Side-chain swaps in a minibinder against a Barnesiella viscericola DUF4468 protein

Target, a DUF4468 domain-containing protein: MKRLFFFFILLFPLLGFAKTTPEILSDKIDSDGFRIIDCSRITVGKWTDRISTSLSLSCIQVGDSATYYLTIKMVSASPLNIRQGSALVLRFGDNEVAQLSTGIEYSDNIGDYNAYAKVSYYTIYPSYQLSDYILEKITRFGIRKFRIETVLKNIDRELDNDKLKEVAIFLREEYRLIQNQIDNKANDIMEGF

Starting binder, 63 residues: MPSIFLPPSLRRAIAAYLDDRNKENLKKVAEAAEEYGALLFVYRFLRENPDLTADEIERRASR

The predicted pose of the binder on its target:
Amino acid sequence: MKRLFFFFILLFPLLGFAKTTPEILSDKIDSDGFRIIDCSRITVGKWTDRISTSLSLSCIQVGDSATYYLTIKMVSASPLNIRQGSALVLRFGDNEVAQLSTGIEYSDNIGDYNAYAKVSYYTIYPSYQLSDYILEKITRFGIRKFRIETVLKNIDRELDNDKLKEVAIFLREEYRLIQNQIDNKANDIMEGF
Amino acid sequence: MPSIFLPPSLRRAIAAYLDDRNKENLKKVAEAAEEYGALLFVYRFLRENPDLTADEIERRASR
Repeated sequence: MKRLFFFFILLFPLLGFAKTTPEILSDKIDSDGFRIIDCSRITVGKWTDRISTSLSLSCIQVGDSATYYLTIKMVSASPLNIRQGSALVLRFGDNEVAQLSTGIEYSDNIGDYNAYAKVSYYTIYPSYQLSDYILEKITRFGIRKFRIETVLKNIDRELDNDKLKEVAIFLREEYRLIQNQIDNKANDIMEGF
Repeated sequence: MPSIFLPPSLRRAIAAYLDDRNKENLKKVAEAAEEYGALLFVYRFLRENPDLTADEIERRASR
């Protein structure tokens, strides 16, 4: 379990000298043949929001099939619960709307006590599978607004024009990085034979 | 992550795999996970819990 304050401390040295940079944080292949690629996160919202939300692109590859997910890191001082079938609603920069749902539950009712802040932080990482269509809309038009359905309340985030462009560029670059990472396996010296 | 609720069909597939870790049972986990769009979650869950037992997964409920 990670403490929110400790986690932010570990991330802040990387961010303290530059803007949030899209990058691959890990690329792991197990003996089972599953490959998971996780990318850096971009925070959306205000520092006064009670719940922190950060977006990243993730990919799982099985054989030649790659599936993309929008992963949302959520951190709160209160328990977080998302039921199976809960919605993620996206409004794109071209004003079209789409709804995704999670096929599983995400819950943190125990939290991680932070002794310096004297509070417990609750963290979940809901991941929403993206169709090719939605992935294109996110990376091309960006996200104007998103709504996360949770047990206690809906969490809404609206992005102004600057943030909309920043997030679109960020996630488009992560998509490009993942595609290149997958293609770099194909460009192995043995493969060029 | 503390407690996790899994759909019954996925939970049973995972429990069967944990009781007998073989290719056929892992394939059934993947098939169940795909039904829920949960391949990424399940794979991370198994990787993060290498010592998980079938009894533990059968007893775990999020509610």

The site lay mostly on the target's strands. The binder's third helix set Leu39, Leu40 and Tyr43 against a hydrophobic patch formed by target Phe34, Ile36, Ile60 and Tyr69, while its Arg44 and Arg47 paired with target Asp38 and Asp30. Binder Phe5, Pro7, Tyr36, Ala38, Phe41 and Arg63 met a second stretch, target Gly103 to Tyr106.

All structures and binding effects here were computed, and none was measured. Each variant was built on the baseline, the best design up to that point. Swaps always refer to binder residues.

1. Phe5Arg/Leu40Glu/Tyr43Leu/Arg47Val scored far below the baseline in predicted binding. The model found no reliable placement for the binder. Putting a carboxylate where Leu40 had touched target Ile36 and Tyr69 was probably costly, as was giving up Arg47's salt bridge, but no swap was isolated.

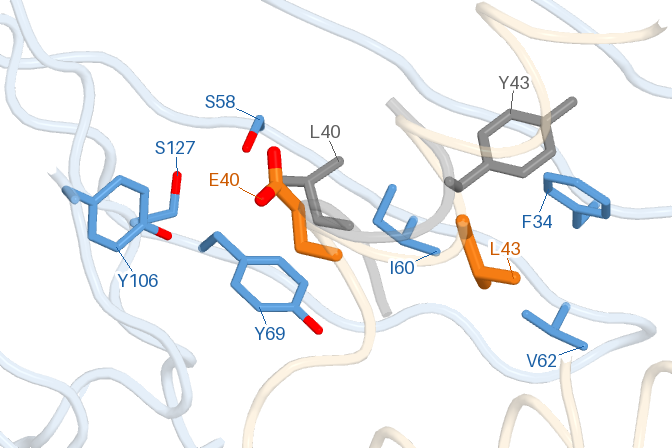
Leu40Glu and Tyr43Leu near target Phe34, Ile60 and Tyr69, with old side chains gray, new ones orange and target residues blue. Here and below, any dashes link polar atoms that lie close in one sampled model; the text counts only contacts that most of the models share.

2. Following Phe5Leu/Leu26Val/Phe41Leu/Arg44Leu, predicted binding was reduced. Docking became uncertain. Three swaps shrank side chains that had touched the target, and the fourth removed the charged group that reached target Asp38 and Ser58. Any of them could have contributed.

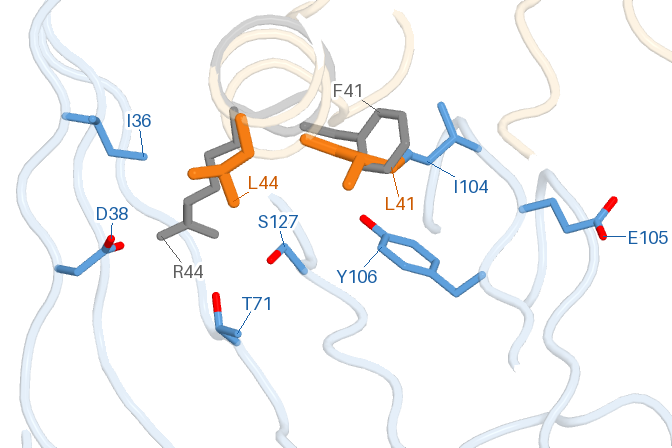
Phe41Leu and Arg44Leu with target Asp38, Ile104 and Tyr106.

3. Leu26Phe left the design a weaker predicted binder. Leu26, on the second helix, had rested against target Asp32. A rigid ring may have fitted poorly beside that loop, though the complex was too uncertain to show a clash.

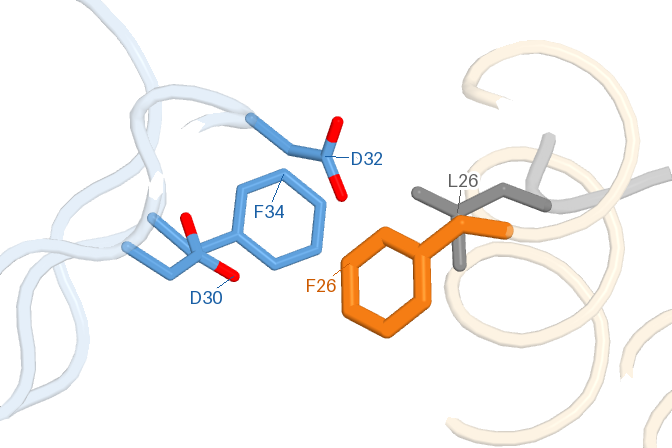
Leu26Phe beside target Asp30, Asp32 and Phe34.

4. Ser62Asn ranked below the baseline in the predictions. Ser62, near the binder's C-terminus, had made no lasting target contact, and the variant had no dependable binding mode. The contacts did not explain this loss.

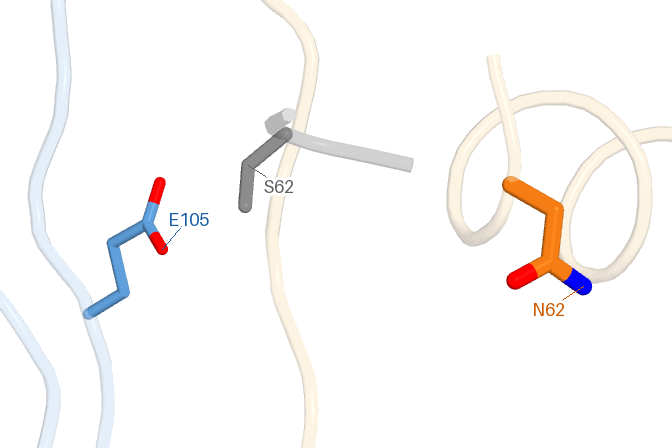
Ser62Asn near target Glu105, with the variant overlaid on the earlier design's pose.

5. With Arg44Ile, computed binding fell. Arg44 had formed a salt bridge with target Asp38 and a hydrogen bond to Ser58. Isoleucine can make neither, which plausibly explained why the binder no longer docked convincingly.

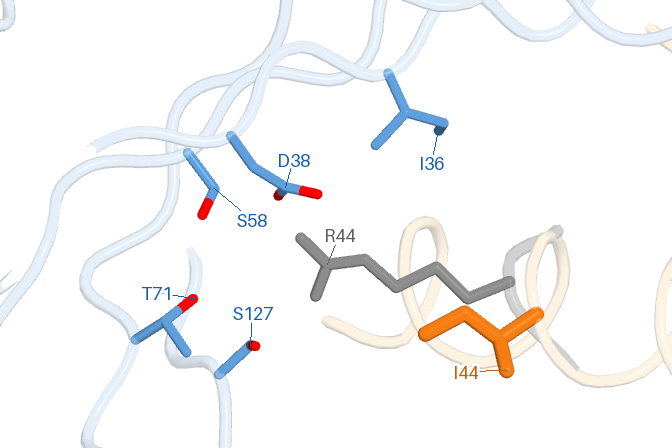
Arg44Ile facing target Ile36, Asp38 and Ser58.

6. Leu10Phe/Arg63Val made for a much weaker predicted binder. Its placement was unresolved. Leu10 had only grazed target Ile104, whereas Arg63 had formed a salt bridge with Glu105. Either the lost charge pair or extra bulk on the first helix could have been responsible.

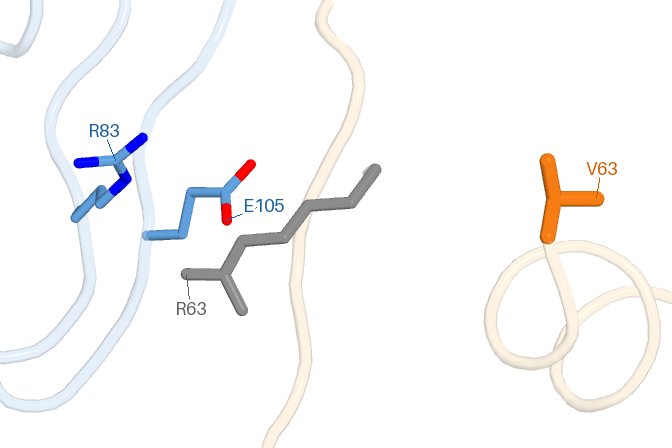
Arg63Val near target Arg83 and Glu105, with the variant overlaid on the earlier design's pose.

7. Phe5Asn/Gly37Phe/Leu40Ala/Tyr43Phe came out below the baseline in modelled binding. No trustworthy complex emerged. Alanine removed most of the side chain that had met target Ile36 and Tyr69, and a bulky ring replaced a loop glycine close to Tyr69 and Gln129. The four effects could not be separated.

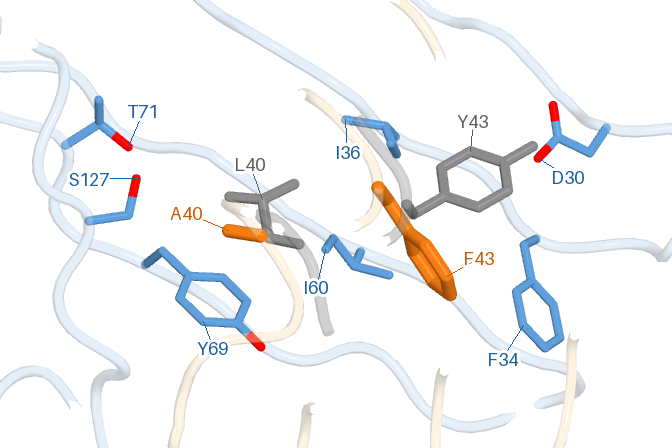
Tyr43Phe and Leu40Ala with target Phe34, Ile36, Ile60 and Tyr69.

8. After Tyr43Phe alone, predicted binding was greatly enhanced. The ring still lay against target Phe34 and Ile60, now without its hydroxyl. The binder's Leu39 gained a backbone hydrogen bond to target Tyr69, and its Arg47 added packing against Asp30 and a hydrogen bond to the Phe34 backbone. Burying a hydroxyl costs energy unless it finds a partner, so removing it probably let the helix settle. This became the baseline, and it suggested that the other swaps had caused variant 7's loss.

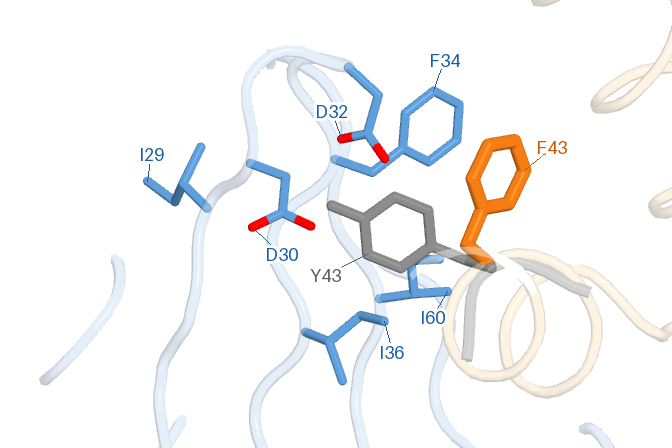
Tyr43Phe among target Asp30, Phe34, Ile36 and Ile60.

9. Ala30Ile left an about equally good predicted binder. Both side chains touched target Phe34 from the second helix, while binder Arg47 shifted its packing from target Asp30 to Lys28. There seemed to be room for isoleucine but little reward, and the baseline stayed.

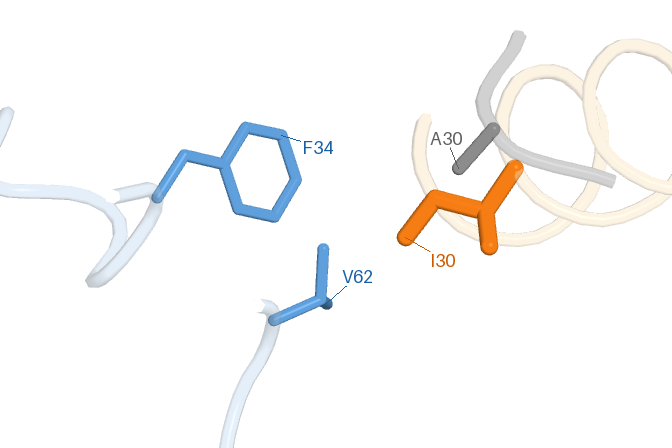
Ala30Ile beside target Phe34 and Val62.

10. Ile4Val/Ala30Ile scored roughly level with the baseline in predicted binding. Neither residue at position 4 held a steady target contact, and Ile30 repeated its Phe34 contact and the Arg47 shift. Binder Tyr17 gained a hydrogen bond to target Asp32 as Leu26 lost contact there, perhaps an even trade. The pair was not adopted at this step.

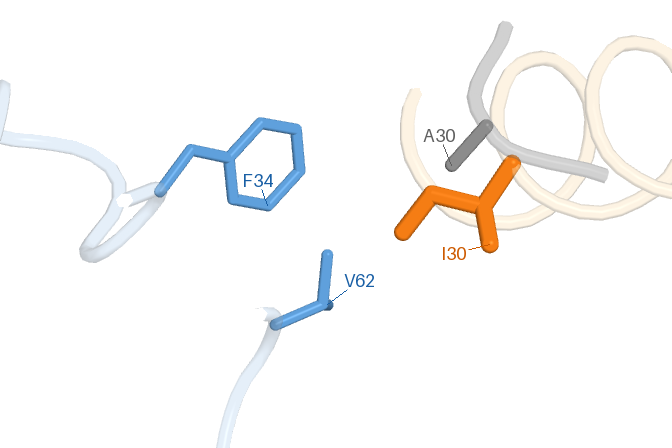
Ala30Ile with target Phe34 and Val62.

11. Following Leu6Phe/Phe41Ala, modelled binding improved. Phe6 reached target Ile104, which Leu6 had not steadily touched, while Ala41 largely gave up Phe41's contacts with Ile104 and Tyr106. Binder Ile4 now packed against both, and Ser3 formed a backbone hydrogen bond with target Ser107. Moving the bulk from helix to loop may have let the N-terminal strand lie closer to the target. The swaps were tested only together, and both entered the baseline.

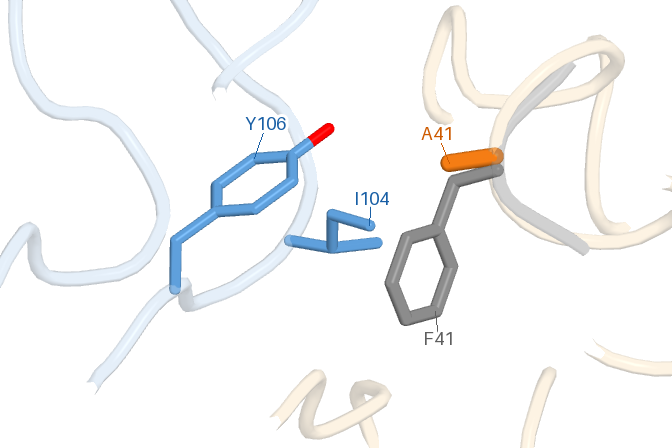
Phe41Ala opposite target Ile104 and Tyr106.

12. Pro7Arg/Ala41Gly left a far weaker predicted binder. Arg7 kept proline's contact with target Gln84 and added a backbone hydrogen bond there, but lost Ile104. Binder Phe5 also lost its backbone pairing with target Glu105. Gly41, like alanine, hardly touched the target. Removing a proline and putting glycine in a helix both add flexibility, which may have outweighed new hydrogen bonds from binder Arg44 to target Ser58 and Ser127.

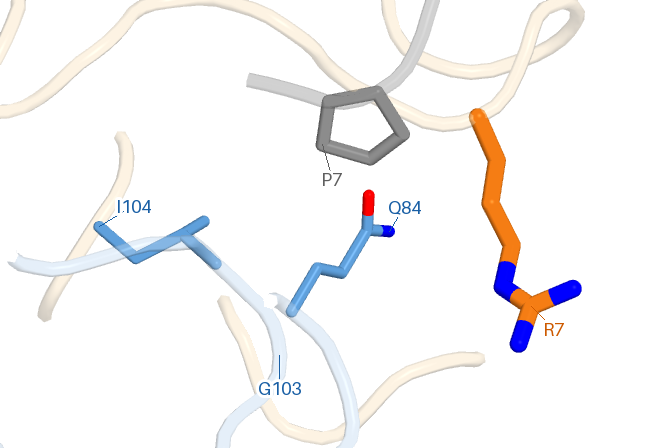
Pro7Arg near target Gln84, Gly103 and Ile104.

13. Phe5Gln/Leu10Ala/Tyr36His/Arg44Tyr fell far below the baseline in computed binding. Tyr44 packed against target Ile36 but gave up the Asp38 salt bridge. His36 lost the backbone hydrogen bond to target Gly103, Ala10 lost a faint Ile104 contact, and Gln5 preserved the Glu105 contacts. The result fitted a need for arginine at 44, as in variants 2 and 5, although the blame could have been shared.

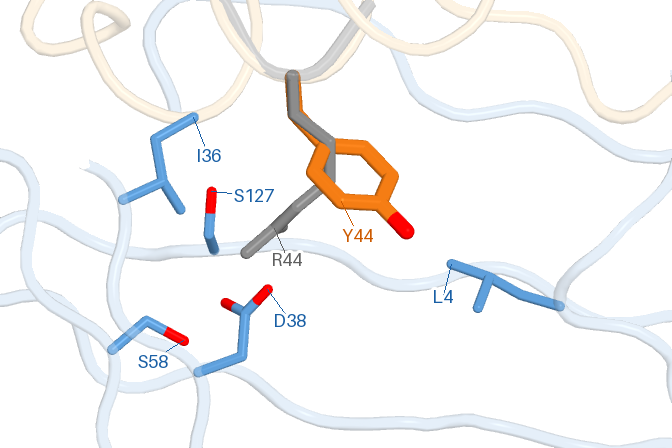
Arg44Tyr with target Ile36, Asp38, Ser58 and Ser127.

14. With Ser3Asp/Ile4Val/Arg12Gln/Ala54Ser, predicted binding was essentially unaltered. Asp3 kept the bond to target Ser107, which used only backbone atoms, and Val4 still met Ile104 and Tyr106. Positions 12 and 54 stayed clear of the target. Binder Arg44 gained hydrogen bonds to target Ser58 and Ser127, while Ala38 lost its contact with Ile104. The baseline stood.

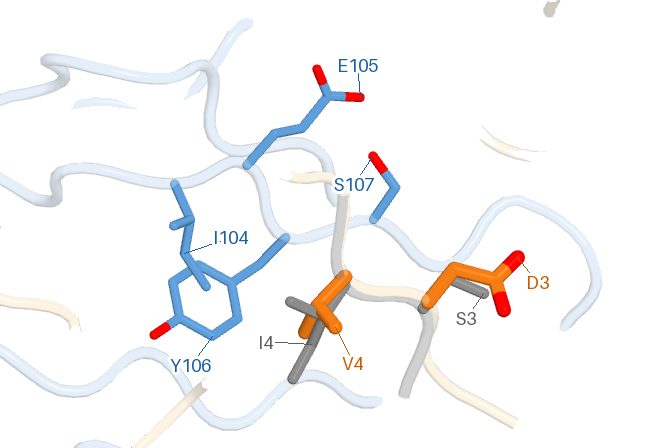
Ile4Val and Ser3Asp along target Ile104 to Ser107.

15. Ile4Val/Ala30Ile/Phe45Leu/Asp55Glu left the design a stronger predicted binder. Val4 and Ile30 kept their predecessors' contacts, binder Arg47 again moved from target Asp30 to Lys28, and Arg63 added a backbone hydrogen bond to target Glu105. The first two swaps had been neutral on an earlier baseline, so Leu45 or Glu55 may have helped through the binder's own fold. Neither held a target contact or was tested alone, so the cause remained open. All four were kept.

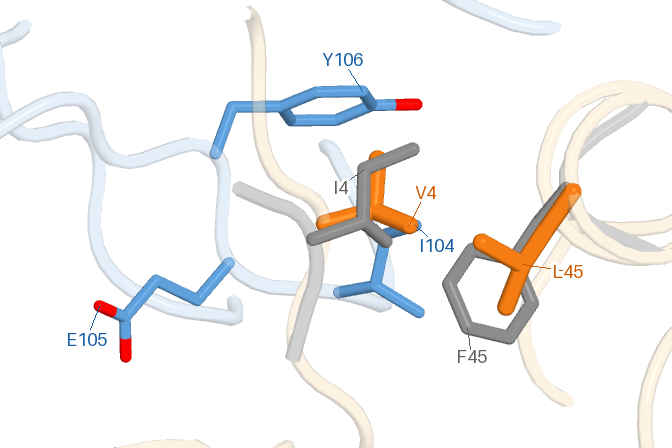
Ile4Val and Phe45Leu with target Ile104, Glu105 and Tyr106.

Variant 15 was the best overall, with a confidently modelled interface and far better predicted binding than the start. It carried Ile4Val/Leu6Phe/Ala30Ile/Phe41Ala/Tyr43Phe/Phe45Leu/Asp55Glu.

Final binder: MPSVFFPPSLRRAIAAYLDDRNKENLKKVIEAAEEYGALLAVFRLLRENPDLTAEEIERRASR

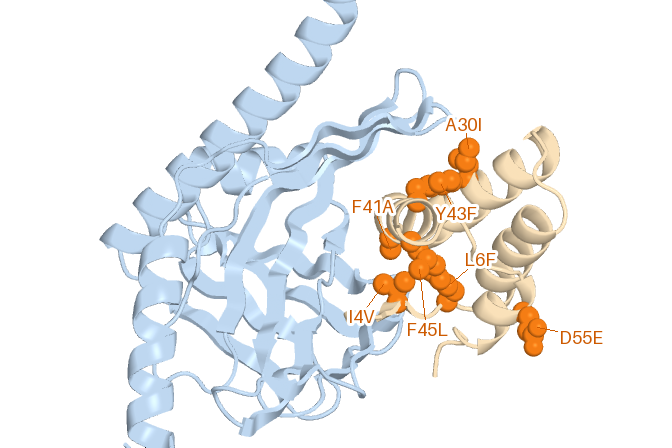
The whole final complex, with the target pale blue, the binder pale orange and side chains that differ from the start as orange spheres.

For this target, the predictions favored hydrophobic side chains over the Phe34/Ile36/Ile60/Tyr69 patch: leucines at binder positions 39 and 40 and, most clearly, phenylalanine rather than tyrosine at 43. Arginines bordered this core, with Arg44 best supported as the partner for target Asp38. Arg47, reaching target Lys28 and Phe34, and Arg63, pairing with Glu105, were replaced only alongside other swaps.

Along target Gly103 to Ser107, the predictions favored backbone pairing from binder positions 3, 5 and 36, isoleucine or valine at 4, and phenylalanine at 6 together with alanine at 41. Position 30 accepted alanine or isoleucine. They argued against an uncharged residue at 44, phenylalanine at 26 and asparagine at 62. On evidence from combined swaps only, they also disfavored a charged or small residue at 40, and replacing Pro7 while putting glycine at 41.